# Refining a minibinder against a DUF6314 family protein

The target, a DUF6314 family protein from Bacteroidota (possibly one domain of it): MDKRARNIFENLKGDWTLNRIIKDLNLNEINTASGVASFSQSSLDEIDSLYYVENGKLLLKKINKLINFTREYIYKIVDNQIDIILNDGVTKGNLFQTLIFENNEHELKGSEHICKLDRHNGKYYFIDKFNFYIEYTVNGPKTNLLIRTNYSKINNACL

The starting binder, 65 residues long: MGIHLSEENFQELKEAFKEIYEELAKTNPDAAEYMLELAQQLEHLFAPEQFEKLKAFVEEIIKKQ

Predicted structure:
Amino acid sequence: MDKRARNIFENLKGDWTLNRIIKDLNLNEINTASGVASFSQSSLDEIDSLYYVENGKLLLKKINKLINFTREYIYKIVDNQIDIILNDGVTKGNLFQTLIFENNEHELKGSEHICKLDRHNGKYYFIDKFNFYIEYTVNGPKTNLLIRTNYSKINNACL
Amino acid sequence: MGIHLSEENFQELKEAFKEIYEELAKTNPDAAEYMLELAQQLEHLFAPEQFEKLKAFVEEIIKKQ
């Protein structure tokens, strides 16, 4: 019995701060974001799904604008993998990525997503119970992006 | 991966692009190319439907010149 995905779900539950750095490696330019995210179980008997919501502010440095944003996903355990399903906008319900364990129980690789000529790849790194990060890359003829999002667990003693 | 902006924030983003283009176009003959490239750099930051709306808006403001 593979308990690795279940262990990740249990660790993910709750609230997190997020900090995101978006590097354009072709132009050597950086955009940043910060905010909060939550993973919640909608009911006690729905043990295979976590609802993800993030809210934050994105600094678009080149135009000097700070923009509020939100994003929603559903994380689902399917066998020993984790499906990430889009949960907002016109693409709600579509599969975004499937996470597969790679190397060890702390690292998951997302399925490659190809959009036009760009290749999208993501990888999750679970450092400990209170910290994980995602490295996401977009590579194509005119695109070379590295996006790193660091998550830190918010202290739940006050909640 | 993309974020979803509220209608108000998306309008604010469009207005920022228009202001930048109008100012740049006064002195830079490559302003249109710059704005299209700037919009393209943001493709993966936003939900696909919002990116397409932003790109169409940028193309529209360029054509009015």

The site lies mostly on the target's strands, with a few adjoining loops, and mixes hydrophobic side chains with polar and charged ones. Every structure and binding outcome here comes from computation rather than experiment.

Each step makes one or two replacements in the parent sequence, the best binder so far. The first parent has no reliably modelled position on the target.

## Step 1: G2->M and L13->V

Binder G2 sits in the N-terminal loop and L13 in helix 1, neither with assignable contacts. Following these replacements, the binder is predicted to hold the target about as tightly as the parent sequence, which stays. The variant also lacks a settled position, so there is no interface to interpret.

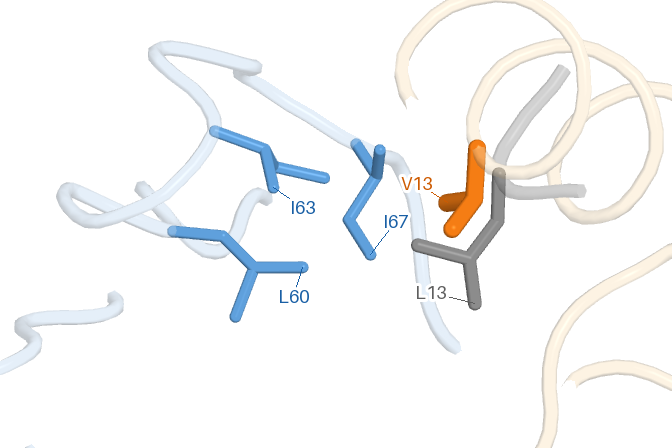
L13->V near target L60, I63 and I67, with the old side chain gray, the new one orange and target residues blue. Here and below, any dashes link polar atoms that lie close in one sampled model; some don't hold up in repeat predictions, and the text doesn't count them.

## Step 2: Q41->R

Binder Q41, in helix 2, has no known partner yet. Arginine here produces equivalent predicted binding, and the parent stays. The added positive charge leaves the binder's placement unresolved.

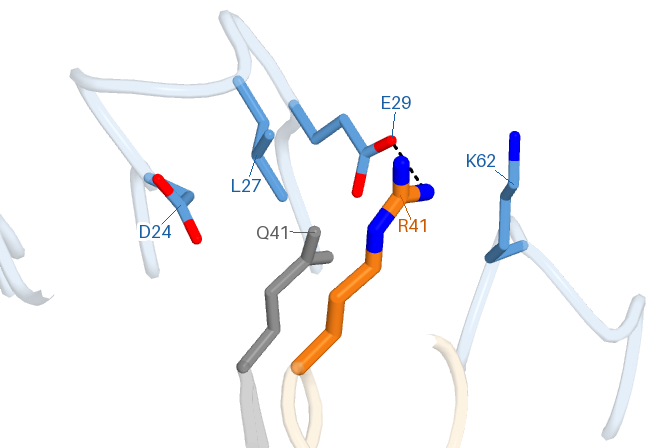
Q41->R near target D24, L27, E29 and K62.

## Step 3: H4->S and L5->W

Both residues belong to the binder's N-terminal loop, still without defined contacts. Applied together, the replacements are predicted to be detrimental and are dropped. Neither version docks convincingly, so contacts cannot explain the loss.

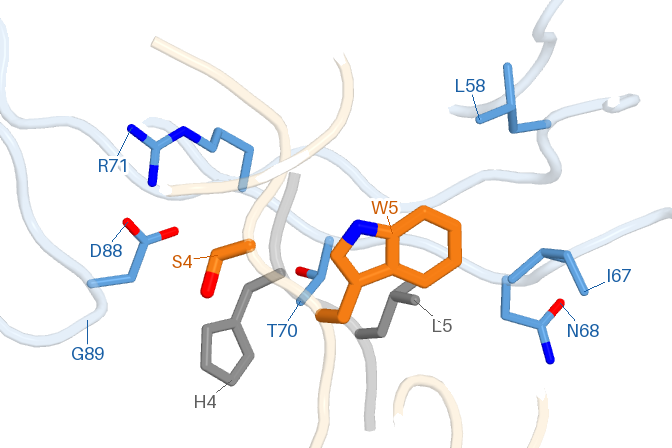
H4->S and L5->W near target I67, N68, T70 and D88.

## Step 4: Y34->E and L38->K

Two hydrophobic residues of binder helix 2, with no established partners, become charged. With this change, the parent is predicted to be outperformed, and both replacements carry forward.

A defined complex now appears. Binder K38 lies against target K62 and I63 and hydrogen-bonds to the K62 backbone, while binder E34 makes no lasting contact. Lysine's long stem and polar tip may suit this loop, though either replacement could be responsible.

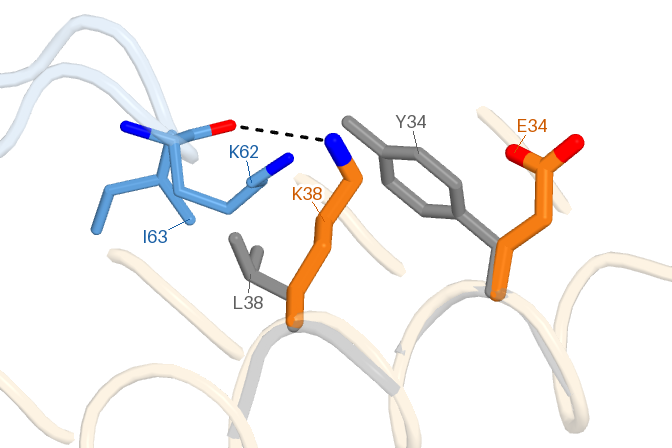
L38->K and Y34->E, with the binders superimposed, beside target K62 and I63.

## Step 5: Q41->T and L42->Y

In helix 2, binder Q41 touches target L27 and K62, hydrogen-bonding to the latter, and binder L42 rests on target L60. Following the replacements, the binder is expected to bind more tightly and becomes the parent.

Binder T41 only grazes the target, but Y42 keeps target L60, extends to K62 and I63, and hydrogen-bonds to their backbone. A ring tipped with a hydroxyl plausibly serves both the hydrophobic patch and the loop, although this pair cannot prove it. Binder I3 and N9 lose packing elsewhere.

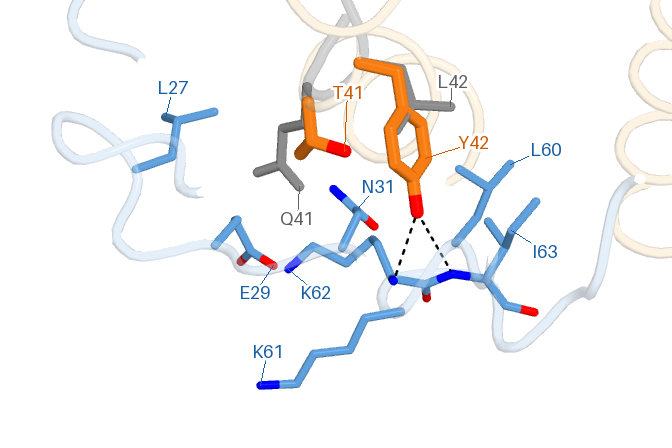
L42->Y and Q41->T near target L27, L60, K62 and I63.

## Step 6: A16->Y and F17->V

In helix 1, binder A16 contacts target K65, and binder F17 contacts target I63. The pair produces far looser predicted binding and is discarded. The complex is no longer well defined, perhaps because valine cannot fill the space the phenylalanine occupied, though the tyrosine may contribute.

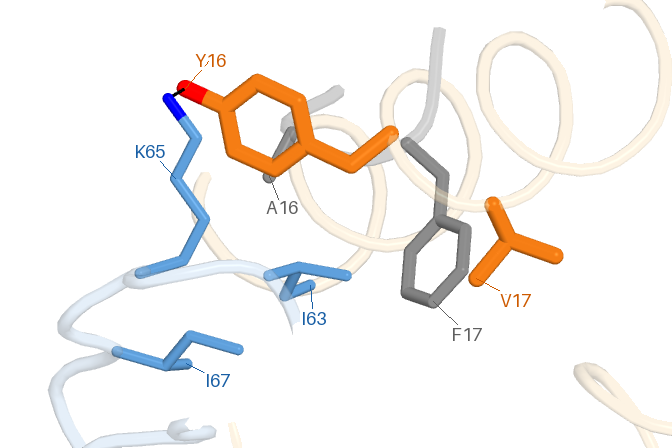
A16->Y and F17->V near target I63, K65 and I67.

## Step 7: L5->E and F17->A

Binder L5 leans on target F69, and binder F17 on target I63. These replacements are predicted to be highly detrimental, so the parent stays. Again no dependable placement remains. Shrinking F17 is common to this step and the previous one, which suggests its ring matters, but a charge beside target F69 could also hurt.

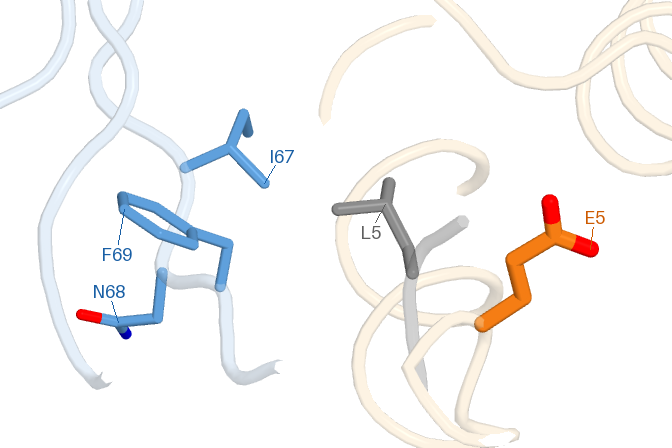
L5->E, with the binders superimposed, near target I67, N68 and F69.

## Step 8: T41->I and H44->T

In helix 2, binder T41 brushes target D24, L27 and K62, while binder H44 rests on target T143. With both replaced, the parent is predicted to be matched, and it is retained.

Binder I41 now packs against target K62 as binder Y42 loses that packing, and binder T44 keeps target T143. Binder E43 gains a salt bridge to target K142. The exchanges seem to balance.

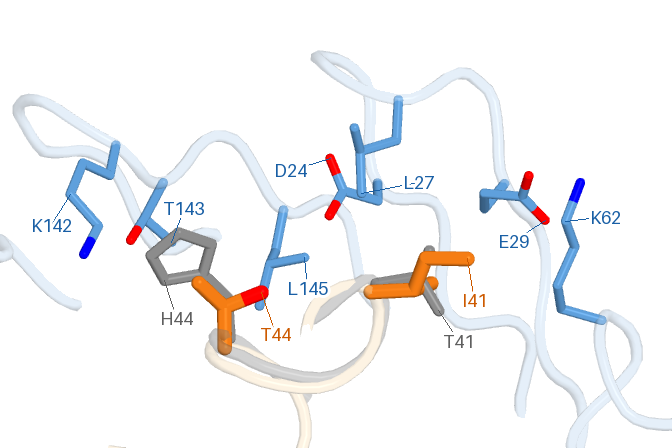
H44->T and T41->I near target L27, K62, K142 and T143.

## Step 9: E12->K and A16->F

In helix 1, binder E12 touches target I67 and N68, hydrogen-bonding to N68, and binder A16 meets target K65. Following these replacements, predicted binding is about as tight as before, and the parent stays.

Binder K12 loses the hydrogen bonds, and binder E19 its salt bridge to target K65, but binder F16 covers target K65 and I67. Extra packing may offset the polar losses. A ring evidently fits at position 16, which points further toward F17 in step 6.

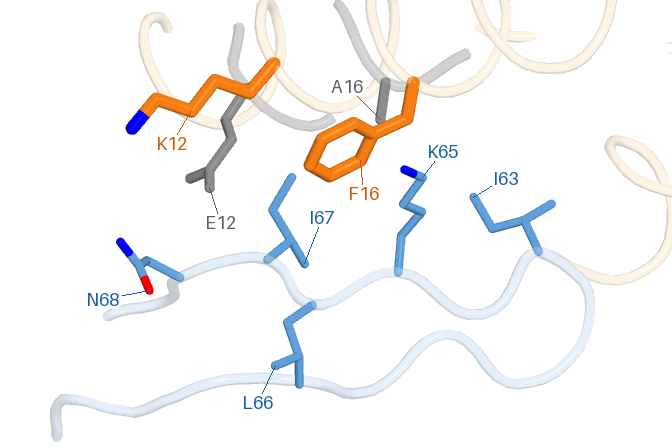
A16->F and E12->K near target K65, I67 and N68.

## Step 10: Y42->I

Binder Y42 spans target L60, K62 and I63, with hydrogen bonds to the loop backbone. Isoleucine produces looser predicted binding and is not kept.

Binder I42 reaches only target L60, as leucine did. This single replacement supports the idea that tyrosine's reach and hydroxyl help here, beyond simple hydrophobicity.

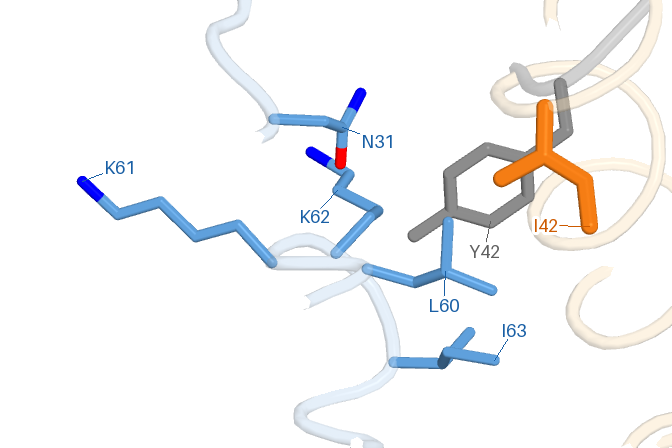
Y42->I near target L60, K62 and I63.

## Step 11: M1->R and L13->I

Binder M1 packs against target F96, and its backbone hydrogen-bonds to target H120. Binder L13 touches target I67. The pair is predicted to be strongly detrimental and is dropped.

The binder loses its defined placement. Arginine may suit the aromatic surface poorly, or branched isoleucine may disturb helix 1; the two effects cannot be separated.

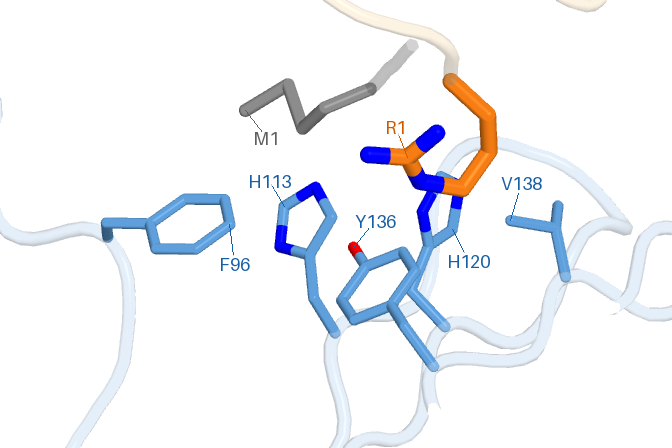
M1->R, with the binders superimposed, near target F96, H120 and Y136.

## Step 12: N9->S

Binder N9, in helix 1, touches target N68 and hydrogen-bonds to its backbone. With serine here, the parent is predicted to be outperformed, and S9 carries forward.

Serine keeps the backbone hydrogen bond and packs against target I67. Binder M1 gains contacts with target R20, I22 and R71, while binder E12 loses its hold on target I67 and N68. A shorter polar side chain probably lets the binder settle differently against the strand.

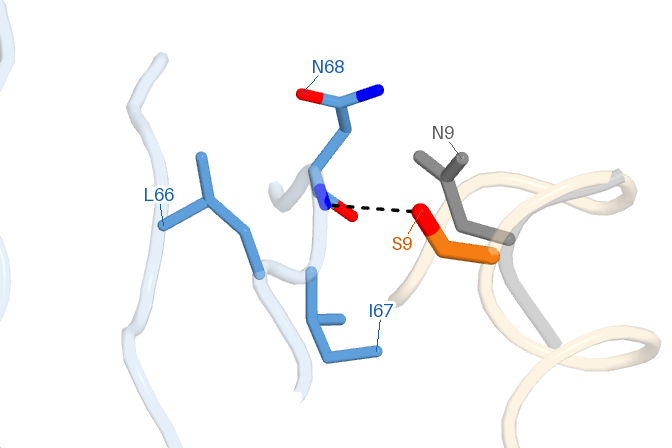
N9->S, with the binders superimposed, near target L66, I67 and N68.

## Step 13: L5->A and L13->A

Binder L5 now rests on target I67, and binder L13 skims target L60 and I63. Following both replacements, the binder is expected to bind as tightly as the parent, which stays.

Both alanines touch the target only lightly. Binder M1 moves to target F96 and Y136, and binder H4 gains packing on target R71. A neutral pair can mean two harmless changes or two that cancel.

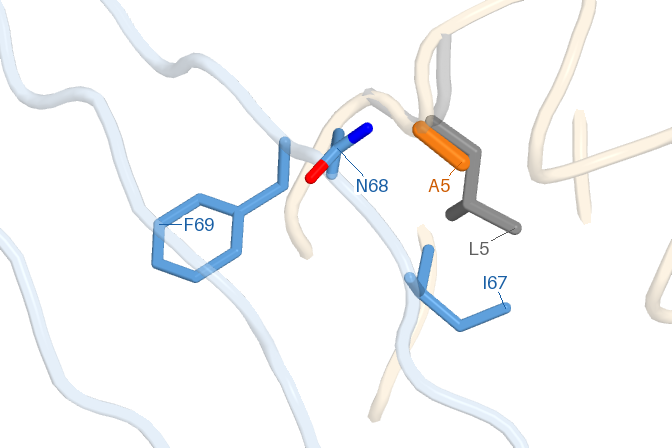
L5->A near target I67, N68 and F69.

## Step 14: L5->F and F46->M

Binder L5 contacts target I67, while binder F46, in the loop after helix 2, lightly touches target L58 and L60. The pair produces much looser predicted binding and is discarded.

No reliable complex remains. A ring at position 5 may crowd the strand, consistent with the tryptophan in step 3, but neither was tested alone.

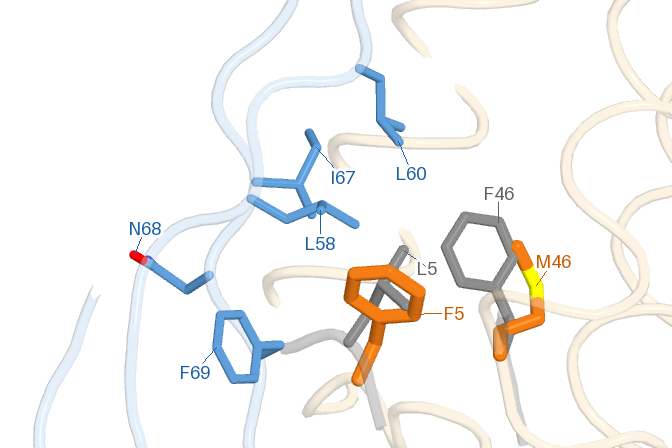
L5->F and F46->M near target L58, L60, I67 and F69.

## Step 15: H4->R

Binder H4 pairs backbone to backbone with target T70, touches target D88 and G89, and hydrogen-bonds to D88. Applied to this parent, arginine is predicted to be highly detrimental and is not kept.

The backbone pairing survives, but the D88 contacts vanish and binder R4 lies near the positive target R71. Repulsion without a compensating acidic partner is a likely cause. Binder M1 also loses contacts.

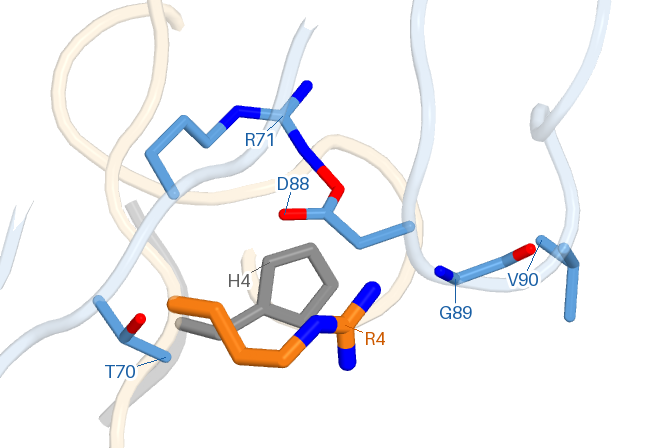
H4->R near target T70, R71, D88 and G89.

## Step 16: L5->A

Binder L5, which packs against target I67, is shortened on its own. The parent is predicted to be outperformed by a wide margin, and A5 carries forward.

Alanine merely grazes target I67, N68 and F69, but its neighbors gain packing: binder M1 on target Y136, H4 on target R71 and S6 on target N68. Although M1 gives up target I22 and R71, less bulk seems to let the loop seat better. Step 13 used the same parent, so L13->A apparently cancelled this benefit, despite that leucine's faint contacts.

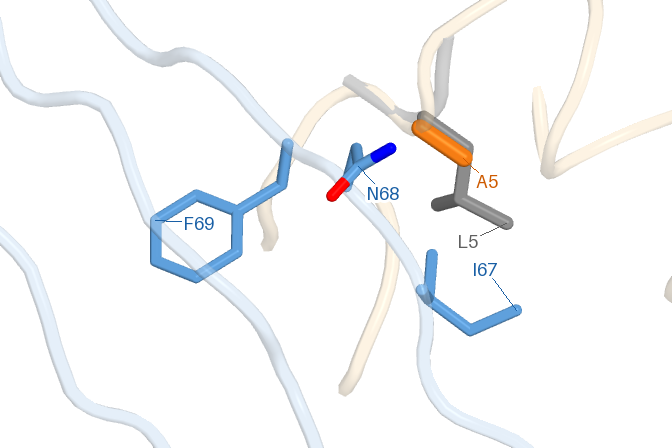
L5->A beside target I67, N68 and F69.

## Step 17: S9->N and H44->F

Binder S9 touches target I67 and hydrogen-bonds to the N68 backbone. Binder H44 now hydrogen-bonds to target D118 and packs against it, V138 and L145. Following the replacements, the binder is predicted to bind far less tightly, so the parent stays.

Binder F44 cannot hydrogen-bond to target D118 and only brushes L145. Binder N9 adds contacts with target N68, yet reverses the gain of step 12, and binder H4 and S6 lose interactions. Both replacements may contribute.

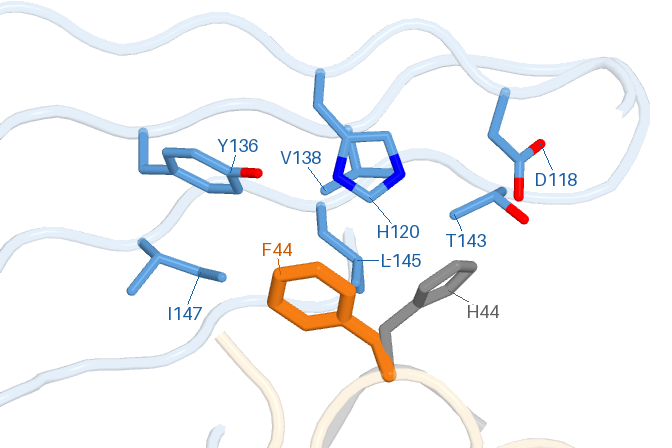
H44->F near target D118, V138 and L145.

## Step 18: M1->Y and S6->P

Binder M1 lies on target F96 and Y136, its backbone hydrogen-bonded to target Y73. Binder S6 touches target N68 and pairs with its backbone. These replacements produce much looser predicted binding and are dropped.

Binder Y1 shifts to target R20, Y136 and I147, leaving F96. Proline has no backbone NH to donate, and the pairing with target N68 disappears. That is a plausible cause, though the tyrosine may share it.

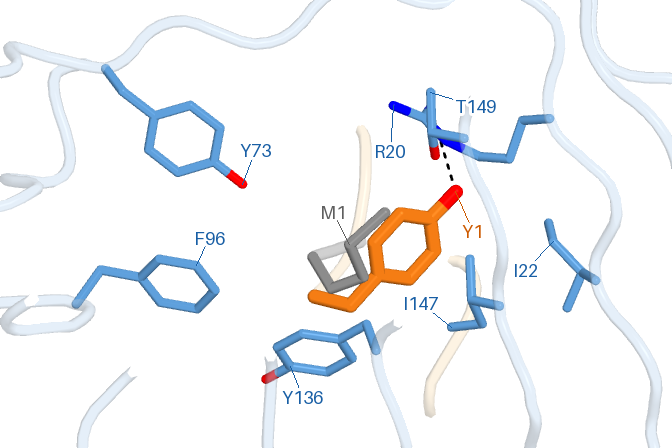
M1->Y near target R20, Y73, F96 and Y136.

## Step 19: H4->R and H44->N

Binder H4 pairs with the target T70 backbone, touches target R71 and hydrogen-bonds to target D88. Binder H44 engages target D118, V138 and L145. Together, the replacements are predicted to be neutral, and the parent stays.

Binder R4 is again near target R71, but now forms a salt bridge with D88, which may offset the repulsion. Binder N44 hydrogen-bonds to target D118 and T143, and binder E52 gains a salt bridge to target K116. Both the parent and the accompanying replacement differ from step 15, so either could explain the contrast.

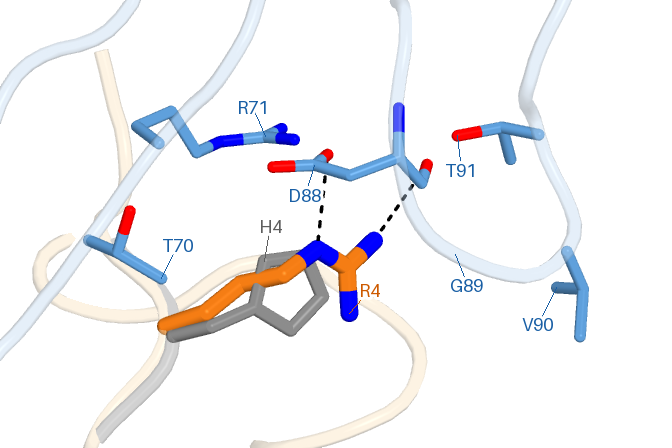
H4->R near target T70, R71, D88 and V90.

## The resulting design

The best design comes from step 16 and carries L5->A, N9->S, Y34->E, L38->K, Q41->T and L42->Y. It has a confidently modelled interface and far better predicted binding than the start.

Its sequence: MGIHASEESFQELKEAFKEIYEELAKTNPDAAEEMLEKAQTYEHLFAPEQFEKLKAFVEEIIKKQ

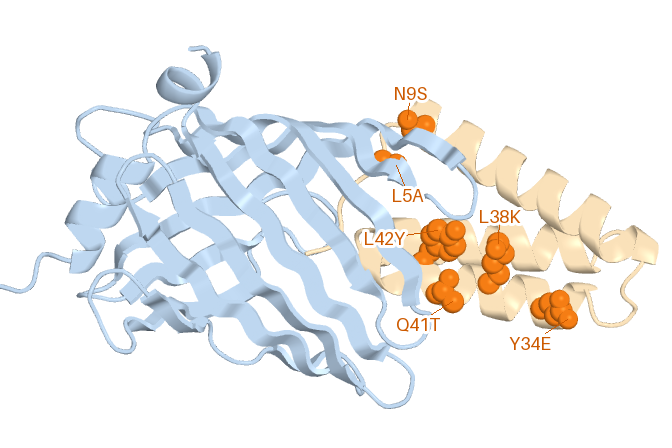
The whole final complex, with the target pale blue, the binder pale orange and side chains that differ from the start as orange spheres.

## What this target wants

The predictions favor an N-terminal loop laid along the target's strand, with binder H4 and S6 pairing with the backbone of target T70 and N68. Binder position 5 does best with alanine, and position 9 with a short hydrogen-bonding serine. Position 4 suits a side chain that engages target D88. Binder M1 covers target F96 and Y136, and I3 covers target L58 and F69.

On the helices, they favor tyrosine at binder position 42 against target L60, and leucine over alanine at 13. Evidence from paired replacements also supports a large hydrophobic residue at 17 against target I63, and a polar residue at 44 near target D118 and T143. The charged pair at binder positions 34 and 38 first gives a defined complex, though neither is a steady contact at the end.

The predictions argue against arginine at binder position 4 without an acidic partner and against isoleucine at 42. Less certainly, they disfavor bulk at 5, proline at 6, small residues at 17, phenylalanine at 44, and arginine or tyrosine at 1.